Nanobody variants against an acyl carrier protein

An isoleucine near the start of a helix marked the site on the target, an acyl carrier protein from Actinomycetes. Valines continued this hydrophobic strip along the helix, and acidic side chains bordered it.

Target sequence: MNTPWDSRFEALVMRHVELGRDGGLRPDDDLLSHGLDSIAIVELVVSLEETYGIEIPDERLSQQSFTTPGVLWSVVSGLLRPETSREGVA

Starting nanobody sequence: QWQLVESGGGLVQAGGSLRLSCTASGFTISTVSSGWYRQTAGNEREWVAFILSDGSIKYADSVKGRFTISRDNAKNTVYLQMNSLKPEDTAVYYCATVNRGPDFRSSWGQGTPVTVSS

Here is the predicted structure of the unmutated complex.
């Protein structure tokens, strides 16, 4: 199954929900009905920010950003920056 | 069982400071993620500051640079230092935790009122 996200995104989201099936995270899975309450959302946000080096603005912290993995990944990927490491920066 | 007790709220003039405390009993605060939320009458609880068990921290934009969350593991307590307070910060402040153990558990304290007068 091809997904737009990497294994880090999948692992983080899967730690915060219980989908009740085999297989990986699908873009249209319903996250809010499977354990992602208002406190869990903030924990997932902080984890995503740490993992991807991004800052998710407050206006994107509504439940609407967390309805499905597809929607959530569009928020995260829209904030991604090029690797900040220019290795060997003088 | 598991309890969170907030303290430190009160009445303060704009520009002033308060330090809120949230003491956990029945569990070890450093093993969970925790934070502060606030609520005004007729509105949903609004997130303010959050600290993961690994120490990663996030603040709401409205409080960045004015509020500081910290954790004292020896006292089993999470703090919210609130500086440069504004009337808009008036709310009931709640401590909350989330546990990612087998039971997926969230807990709330009773709330501590903060009133910031102009």
């Amino acid at each position: 199954m091809n997904t737009p996200w990497d294994s880090r995104f999948e692992a983080l989201v899967m730690r915060h929900v219980e989908l009740g099936r085999d297989g990986g995270l699908r873009p249209d899975d319903d996250l809010l009905s499977h354990g992602l309450d208002s406190i869990a959302i903030v924990e997932l946000v902080v984890s995503l920010e740490e993992t991807y080096g991004i800052e998710i603005p407050d206006e994107r912290l509504s439940q609407q950003s967390f309805t499905t993995p597809g929607v959530l990944w569009s928020v995260v990927s829209g904030l991604l920056r090029p690797e900040t490491s220019r290795e060997g920066v003088a | 069982q598991w309890q969170l007790v907030e303290s430190g709220g009160g009445l303060v003039q704009a520009g002033g400071s308060l330090r809120l405390s949230c003491t956990a009993s029945g569990f070890t605060i450093s093993t969970v993620s925790s934070g502060w939320y606030r609520q005004t009458a007729g509105n949903e609880r609004e997130w303010v500051a959050f600290i993961l068990s690994d120490g990663s921290i996030k603040y709401a934009d409205s409080v960045k640079g004015r509020f500081t969350i910290s954790r004292d593991n020896a006292k089993n307590t999470v703090y919210l230092q609130m500086n440069s307070l504004k009337p808009e910060d008036t709310a009931v402040y709640y401590c909350a935790t989330v546990n990612r153990g087998p039971d997926f558990r969230s807990s709330w304290g009773q709330g501590t009122p903060v009133t910031v007068s102009s």

Residues are numbered sequentially along each chain, without an antibody numbering scheme. All structures and binding effects were computed rather than measured, and they may be mistaken.

In the starting model, target Ile39 lay against binder Tyr37, Phe50, Val98 and Trp108, while the binder's CDR2 reached toward target Val46 and Glu49. Each variant carried substitutions in the template, meaning the best nanobody up to that point.

1. Phe104Tyr and Ser106Tyr altered CDR3, where Phe104 had no steady target contact and Ser106 only grazed target Ile39. As a result of the pair, predicted affinity decreased. The variant could not be placed reliably on the target, so no contacts explained the loss, and neither substitution could be blamed alone.

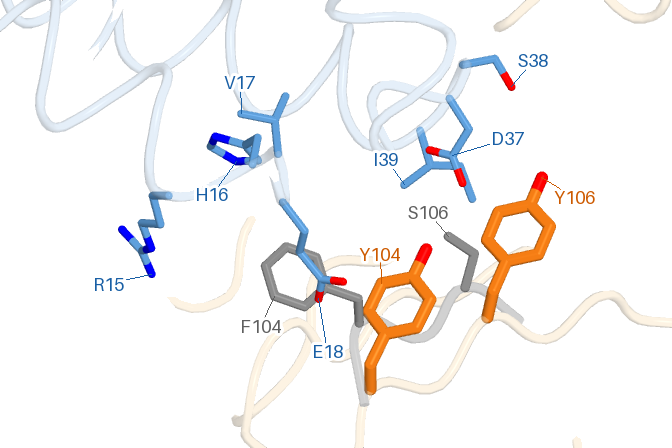
Phe104Tyr and Ser106Tyr near target Arg15, His16, Asp37 and Ile39, with old side chains gray, new ones orange and target residues blue. In every panel, a dashed line is a polar contact in that particular model; some don't hold up in repeat predictions, and the text doesn't count them.

2. Ser33Asp replaced a CDR1 serine that hydrogen-bonded to target Glu43 and rested against it. This variant's predicted binding was weaker than the template's. Its bound position was uncertain, but exchanging a hydroxyl donor for a carboxylate probably turned a hydrogen bond into repulsion between like charges.

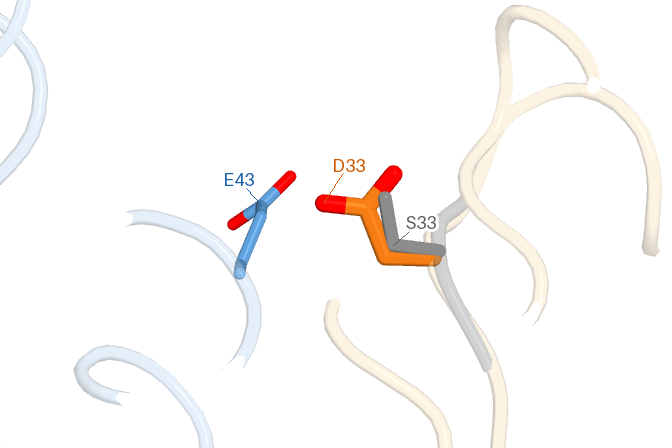
Ser33Asp beside target Glu43, laid onto the template's pose.

3. Leu52Phe enlarged a CDR2 residue lying on target Glu43 and Val46, and Arg100Met removed a CDR3 charge beside target His16 and Ala40. The modeling suggested that the pair loosened binding relative to the template. No dependable complex emerged, and the effects of added bulk and lost charge could not be separated.

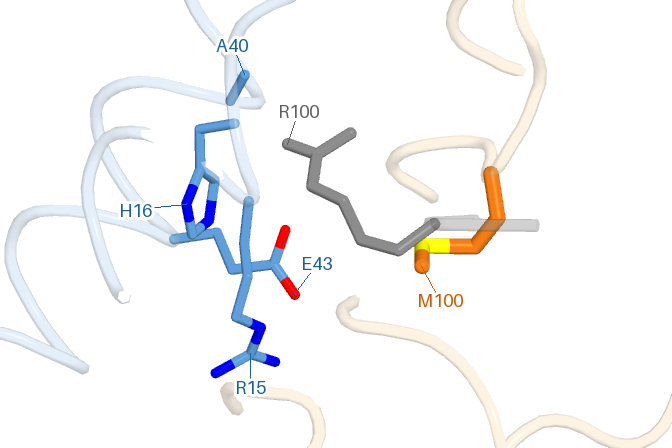
Arg100Met near target Arg15, His16, Ala40 and Glu43, laid onto the template's pose.

4. Leu52His changed only the leucine that touched target Glu43 and Val46. With this substitution, predicted affinity roughly held, and the starting design remained the template. The histidine's contacts were unresolved, although its polar ring may have suited the glutamate well enough to offset some lost hydrophobic packing.

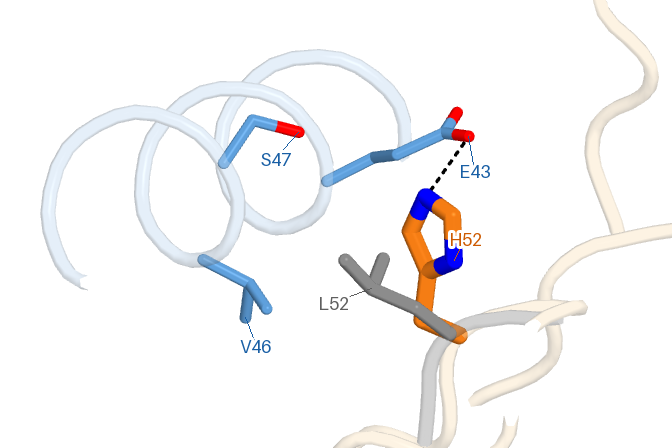
Leu52His near target Glu43, Val46 and Ser47.

5. Val98Phe placed an aromatic ring in CDR3, where valine had touched target Ile39 and Glu43. This variant's predicted binding was stronger than the template's, and it became the new template. Phe98 kept both contacts and also reached target His16 and Ala40, probably filling space that valine left empty. Elsewhere, binder Ser106 settled against target Ile39, and binder Arg100 hydrogen-bonded to target Ser47 while nearing the like charge of target Arg15. Binder Phe50 lost contact with target Val46.

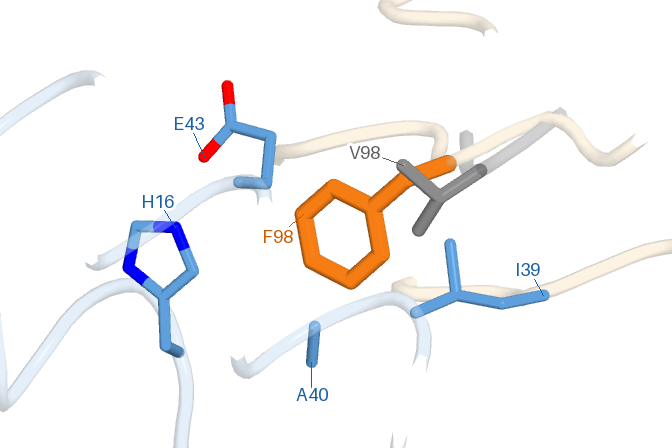
Val98Phe among target His16, Ile39, Ala40 and Glu43.

6. Phe50Lys exchanged the CDR2 ring covering target Ile39, Val42 and Glu43 for a flexible, charged chain. The modeling suggested that this greatly loosened binding relative to the template. No reliable pose was found. Despite the nearby glutamate, lysine was probably a poor cover for the hydrophobic strip, where burying a charge would be costly.

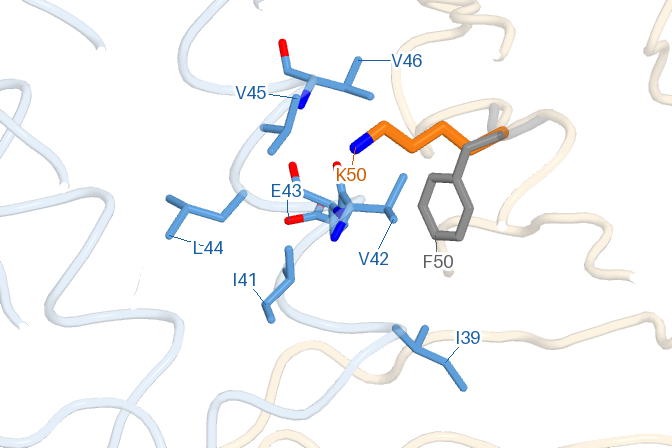
Phe50Lys near target Ile39, Val42, Glu43 and Val46, laid onto the template's pose.

7. Phe98Leu removed the ring that lay against target His16, Ile39, Ala40 and Glu43. As a result, predicted affinity fell sharply. The new contacts could not be established, but the loss implied that hydrophobicity alone was insufficient and that the ring's reach or flat shape mattered.

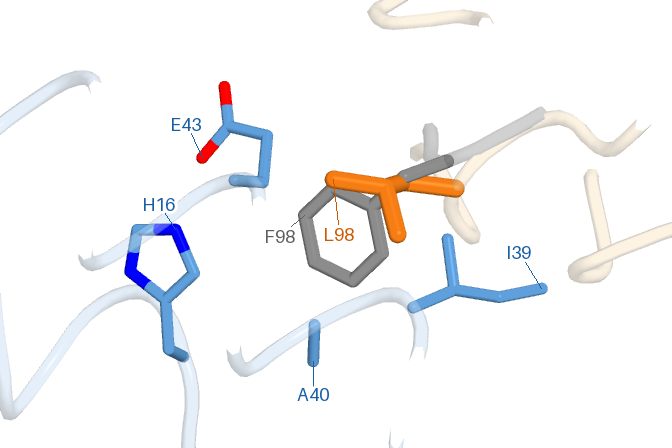
Phe98Leu among target His16, Ile39, Ala40 and Glu43, laid onto the template's pose.

8. Lys58Trp and Phe98Trp came together. Lys58, in CDR2, lay along target Val45 and Val46, formed a salt bridge with target Glu49 and hydrogen-bonded to the backbone of target Ile56; Phe98 occupied the patch around target His16 and Ile39. The double variant's predicted binding was far weaker than the template's. It had no trustworthy pose, and the pairing concealed each tryptophan's share of the loss.

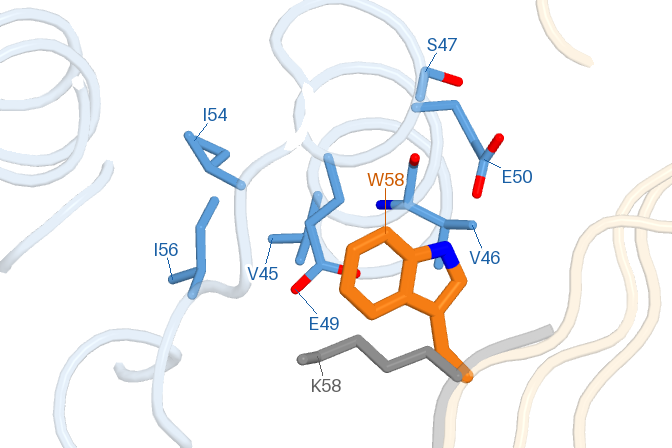
Lys58Trp of the double variant near target Val45, Val46, Glu49 and Ile56, laid onto the template's pose.

9. Lys58Trp alone replaced the lysine that linked target Glu49 and the Ile56 backbone. The modeling suggested that it loosened binding severely relative to the template. The geometry was again uncertain, but tryptophan could not have supplied the salt bridge. Because this substitution sufficed for a large loss, the effect of Phe98Trp remained unknown.

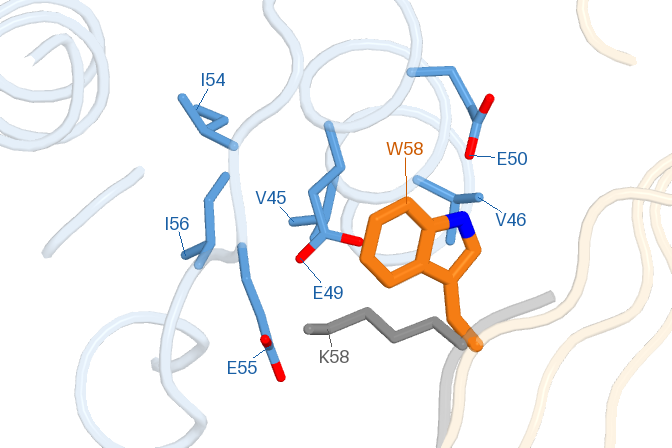
Lys58Trp near target Val45, Val46, Glu49, Glu55 and Ile56, laid onto the template's pose.

10. Ser56Pro and Tyr59Phe altered CDR2, where Ser56 rested against target Glu50 and Tyr59 brushed target Asp58. As a result of the pair, predicted affinity increased greatly, and both substitutions entered the template. Pro56 and Phe59 kept the same partners, so the contacts did not explain the gain. Proline may have stiffened the loop in a useful shape, but neither substitution was tested alone.

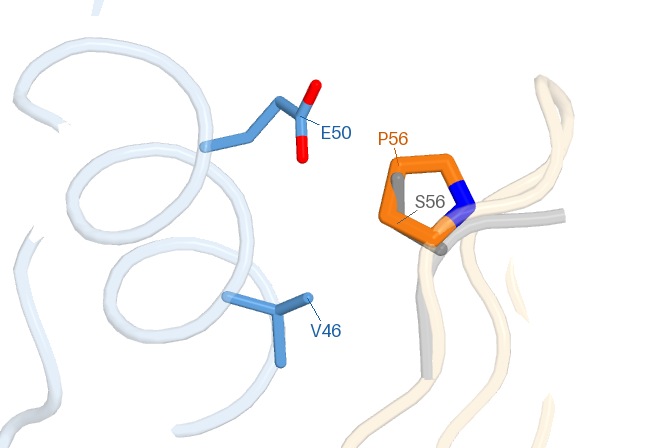
Ser56Pro near target Val46 and Glu50.

11. Arg100Asn shortened a residue that, in the new template, formed a salt bridge with target Glu43 and a hydrogen bond with target Ser47. This variant's predicted binding was on par with that of the template, which was retained. Asn100 only skimmed target Arg15 and His16, and binder Phe104 lost contact with that arginine. The polar links of Arg100 apparently contributed little net benefit, as is common when water competes for them.

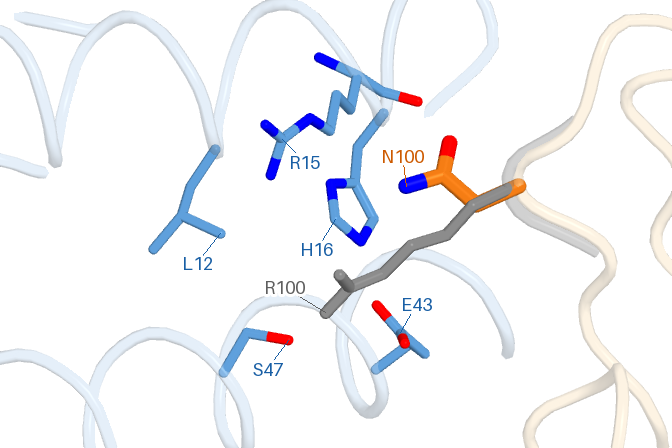
Arg100Asn near target Arg15, His16, Glu43 and Ser47.

12. Arg100Met replaced the same partner of target Glu43 and Ser47, while Ser106Leu replaced a serine that hydrogen-bonded to target Asp37 and touched target Ile39. The modeling suggested that the pair left binding far looser than the template's. No pose was convincing. The tolerance of asparagine at position 100 cast suspicion on the bulkier Leu106, although methionine could also have contributed.

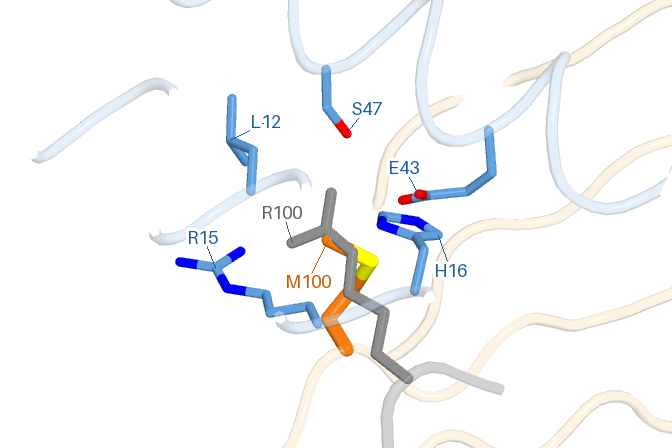
Arg100Met near target Arg15, His16, Glu43 and Ser47.

13. Leu52Arg introduced a positive charge where leucine had met target Glu43 and Val46. As a result, predicted affinity dropped steeply. The variant lacked a well-defined bound position. Arginine was perhaps too long and too strongly charged to sit against the valine, whereas the compact, largely neutral histidine had been tolerated earlier.

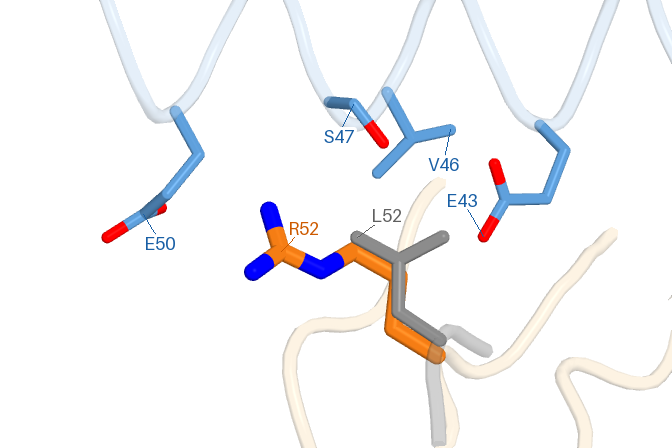
Leu52Arg near target Glu43, Val46, Ser47 and Glu50, laid onto the template's pose.

14. Pro102His changed a CDR3 residue that scarcely reached target Glu18. This variant's predicted binding was about equal to the template's, and the substitution was not kept. His102 lay against that glutamate and hydrogen-bonded to it, while binder Arg105 gained a salt bridge to it and a hydrogen bond to the backbone of target His16. Losses may have canceled these gains, since binder Phe104 left target Arg15 and His16, and binder Arg100 no longer rested on target Glu43.

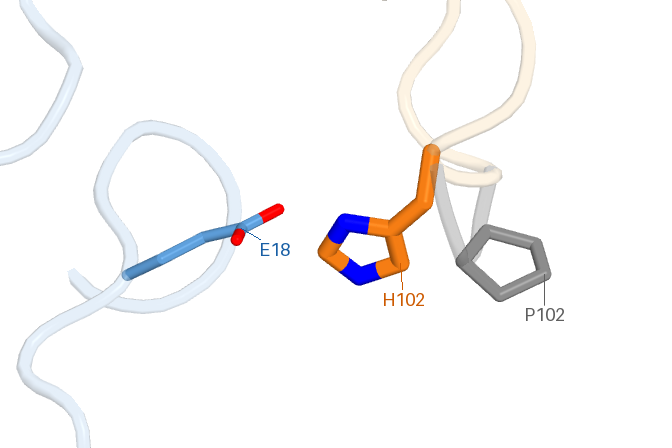
Pro102His beside target Glu18.

15. Phe98Val restored the starting residue in place of the ring touching target His16, Ile39, Ala40 and Glu43. The modeled complex suggested that this greatly loosened binding relative to the template. Valine reached only target Ile39 and Glu43. Binder Phe50 regained target Val46, but binder Tyr37 lost its packing against target Ser38, and binder Arg100 its hydrogen bond to target Ser47. As with leucine, a smaller aliphatic side chain seemed unable to fill the site.

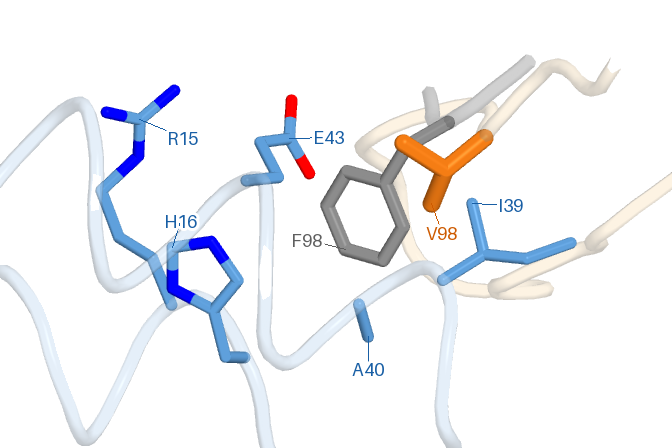
Phe98Val among target His16, Ile39, Ala40 and Glu43.

16. Leu52Ile reshaped the side chain on target Glu43 and Val46, and Phe59Ala removed a ring that lightly touched target Asp58. As a result of the two, predicted affinity decreased. Ile52 kept the leucine's partners, whereas Ala59 had no lasting target contact. Binder Arg100 shifted its packing from target Glu43 to Arg15, and binder Phe104 withdrew from target Arg15 and His16. Either altered branching or reduced support for CDR2 could have been responsible.

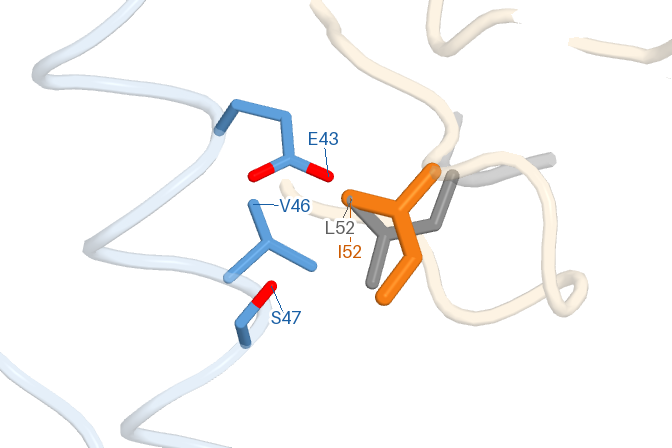
Leu52Ile near target Glu43, Val46 and Ser47.

17. Leu52Val, made alone, shortened the residue lying on target Glu43 and Val46. This variant's predicted binding was weaker than the template's. Valine touched the same residues, while binder Phe104 lost contact with target Arg15. The shorter, beta-branched side chain probably fitted less closely even though its partners were unchanged.

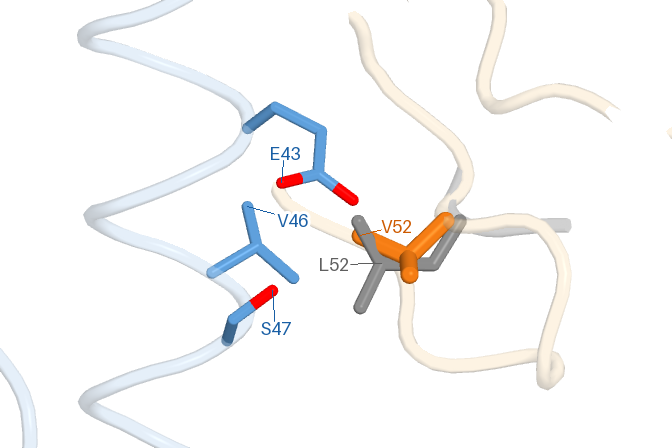
Leu52Val near target Glu43, Val46 and Ser47.

18. Lys58Ile replaced the lysine that crossed target Val45 and Val46 to bond with target Glu49 and the Ile56 backbone. The modeling suggested that this loosened binding by a wide margin relative to the template. No secure pose was obtained. Together with the tryptophan result, this implied that a hydrophobic side chain could not make up for the charged amino group.

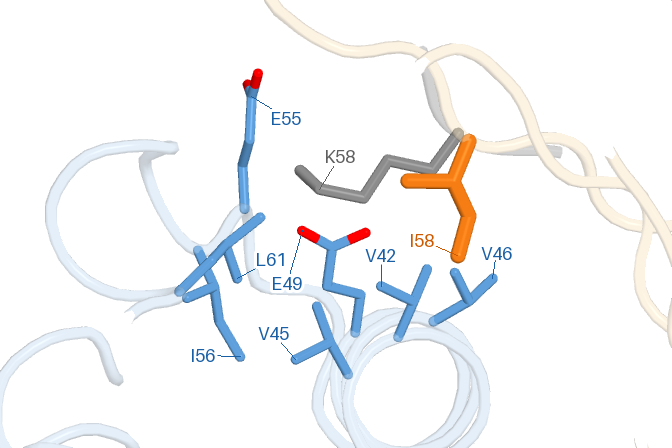
Lys58Ile near target Val45, Val46, Glu49 and Ile56, laid onto the template's pose.

The best design overall was variant 10, carrying Val98Phe, Ser56Pro and Tyr59Phe. Its predicted binding was far stronger than that of the starting nanobody, and its interface was modeled with moderate confidence.

Final nanobody sequence: QWQLVESGGGLVQAGGSLRLSCTASGFTISTVSSGWYRQTAGNEREWVAFILSDGPIKFADSVKGRFTISRDNAKNTVYLQMNSLKPEDTAVYYCATFNRGPDFRSSWGQGTPVTVSS

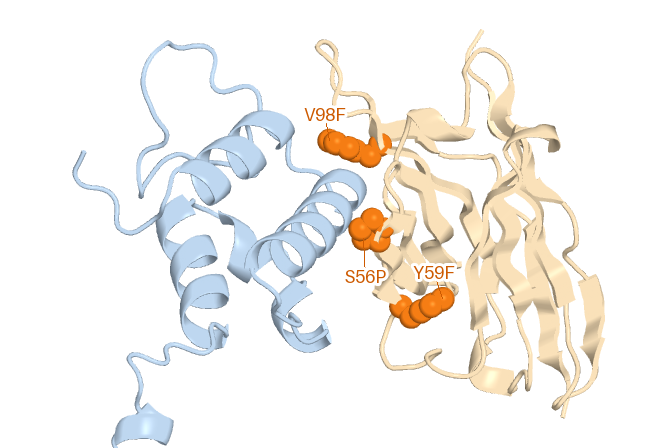
The final complex, with the target pale blue, the binder pale orange and side chains that differ from the start as orange spheres.

The predictions favored a binder that covered the hydrophobic strip of target Ile39, Val42 and Val46 and met its acidic border at specific points. On the binder, this meant phenylalanine at 98 and 50, lysine at 58 to pair with target Glu49, and serine at 33 to hydrogen-bond with target Glu43. Leucine suited binder position 52, where only histidine matched it, in the starting design. Binder Pro56 and Phe59 were favored as a pair. Framework Tyr37, Trp47 and Trp108 completed the modeled cover but were never varied.

The predictions disfavored smaller aliphatic residues at binder position 98, hydrophobic replacements at 58, aspartate at 33 and valine at 52. Lysine at 50 and arginine at 52 fared badly despite the acidic neighborhood. Bulky residues at 106 were suspect, though tested only in pairs. Positions 100 and 102 each tolerated a polar replacement without a predicted gain, suggesting that fit over the central strip mattered more than extra hydrogen bonds from this part of CDR3.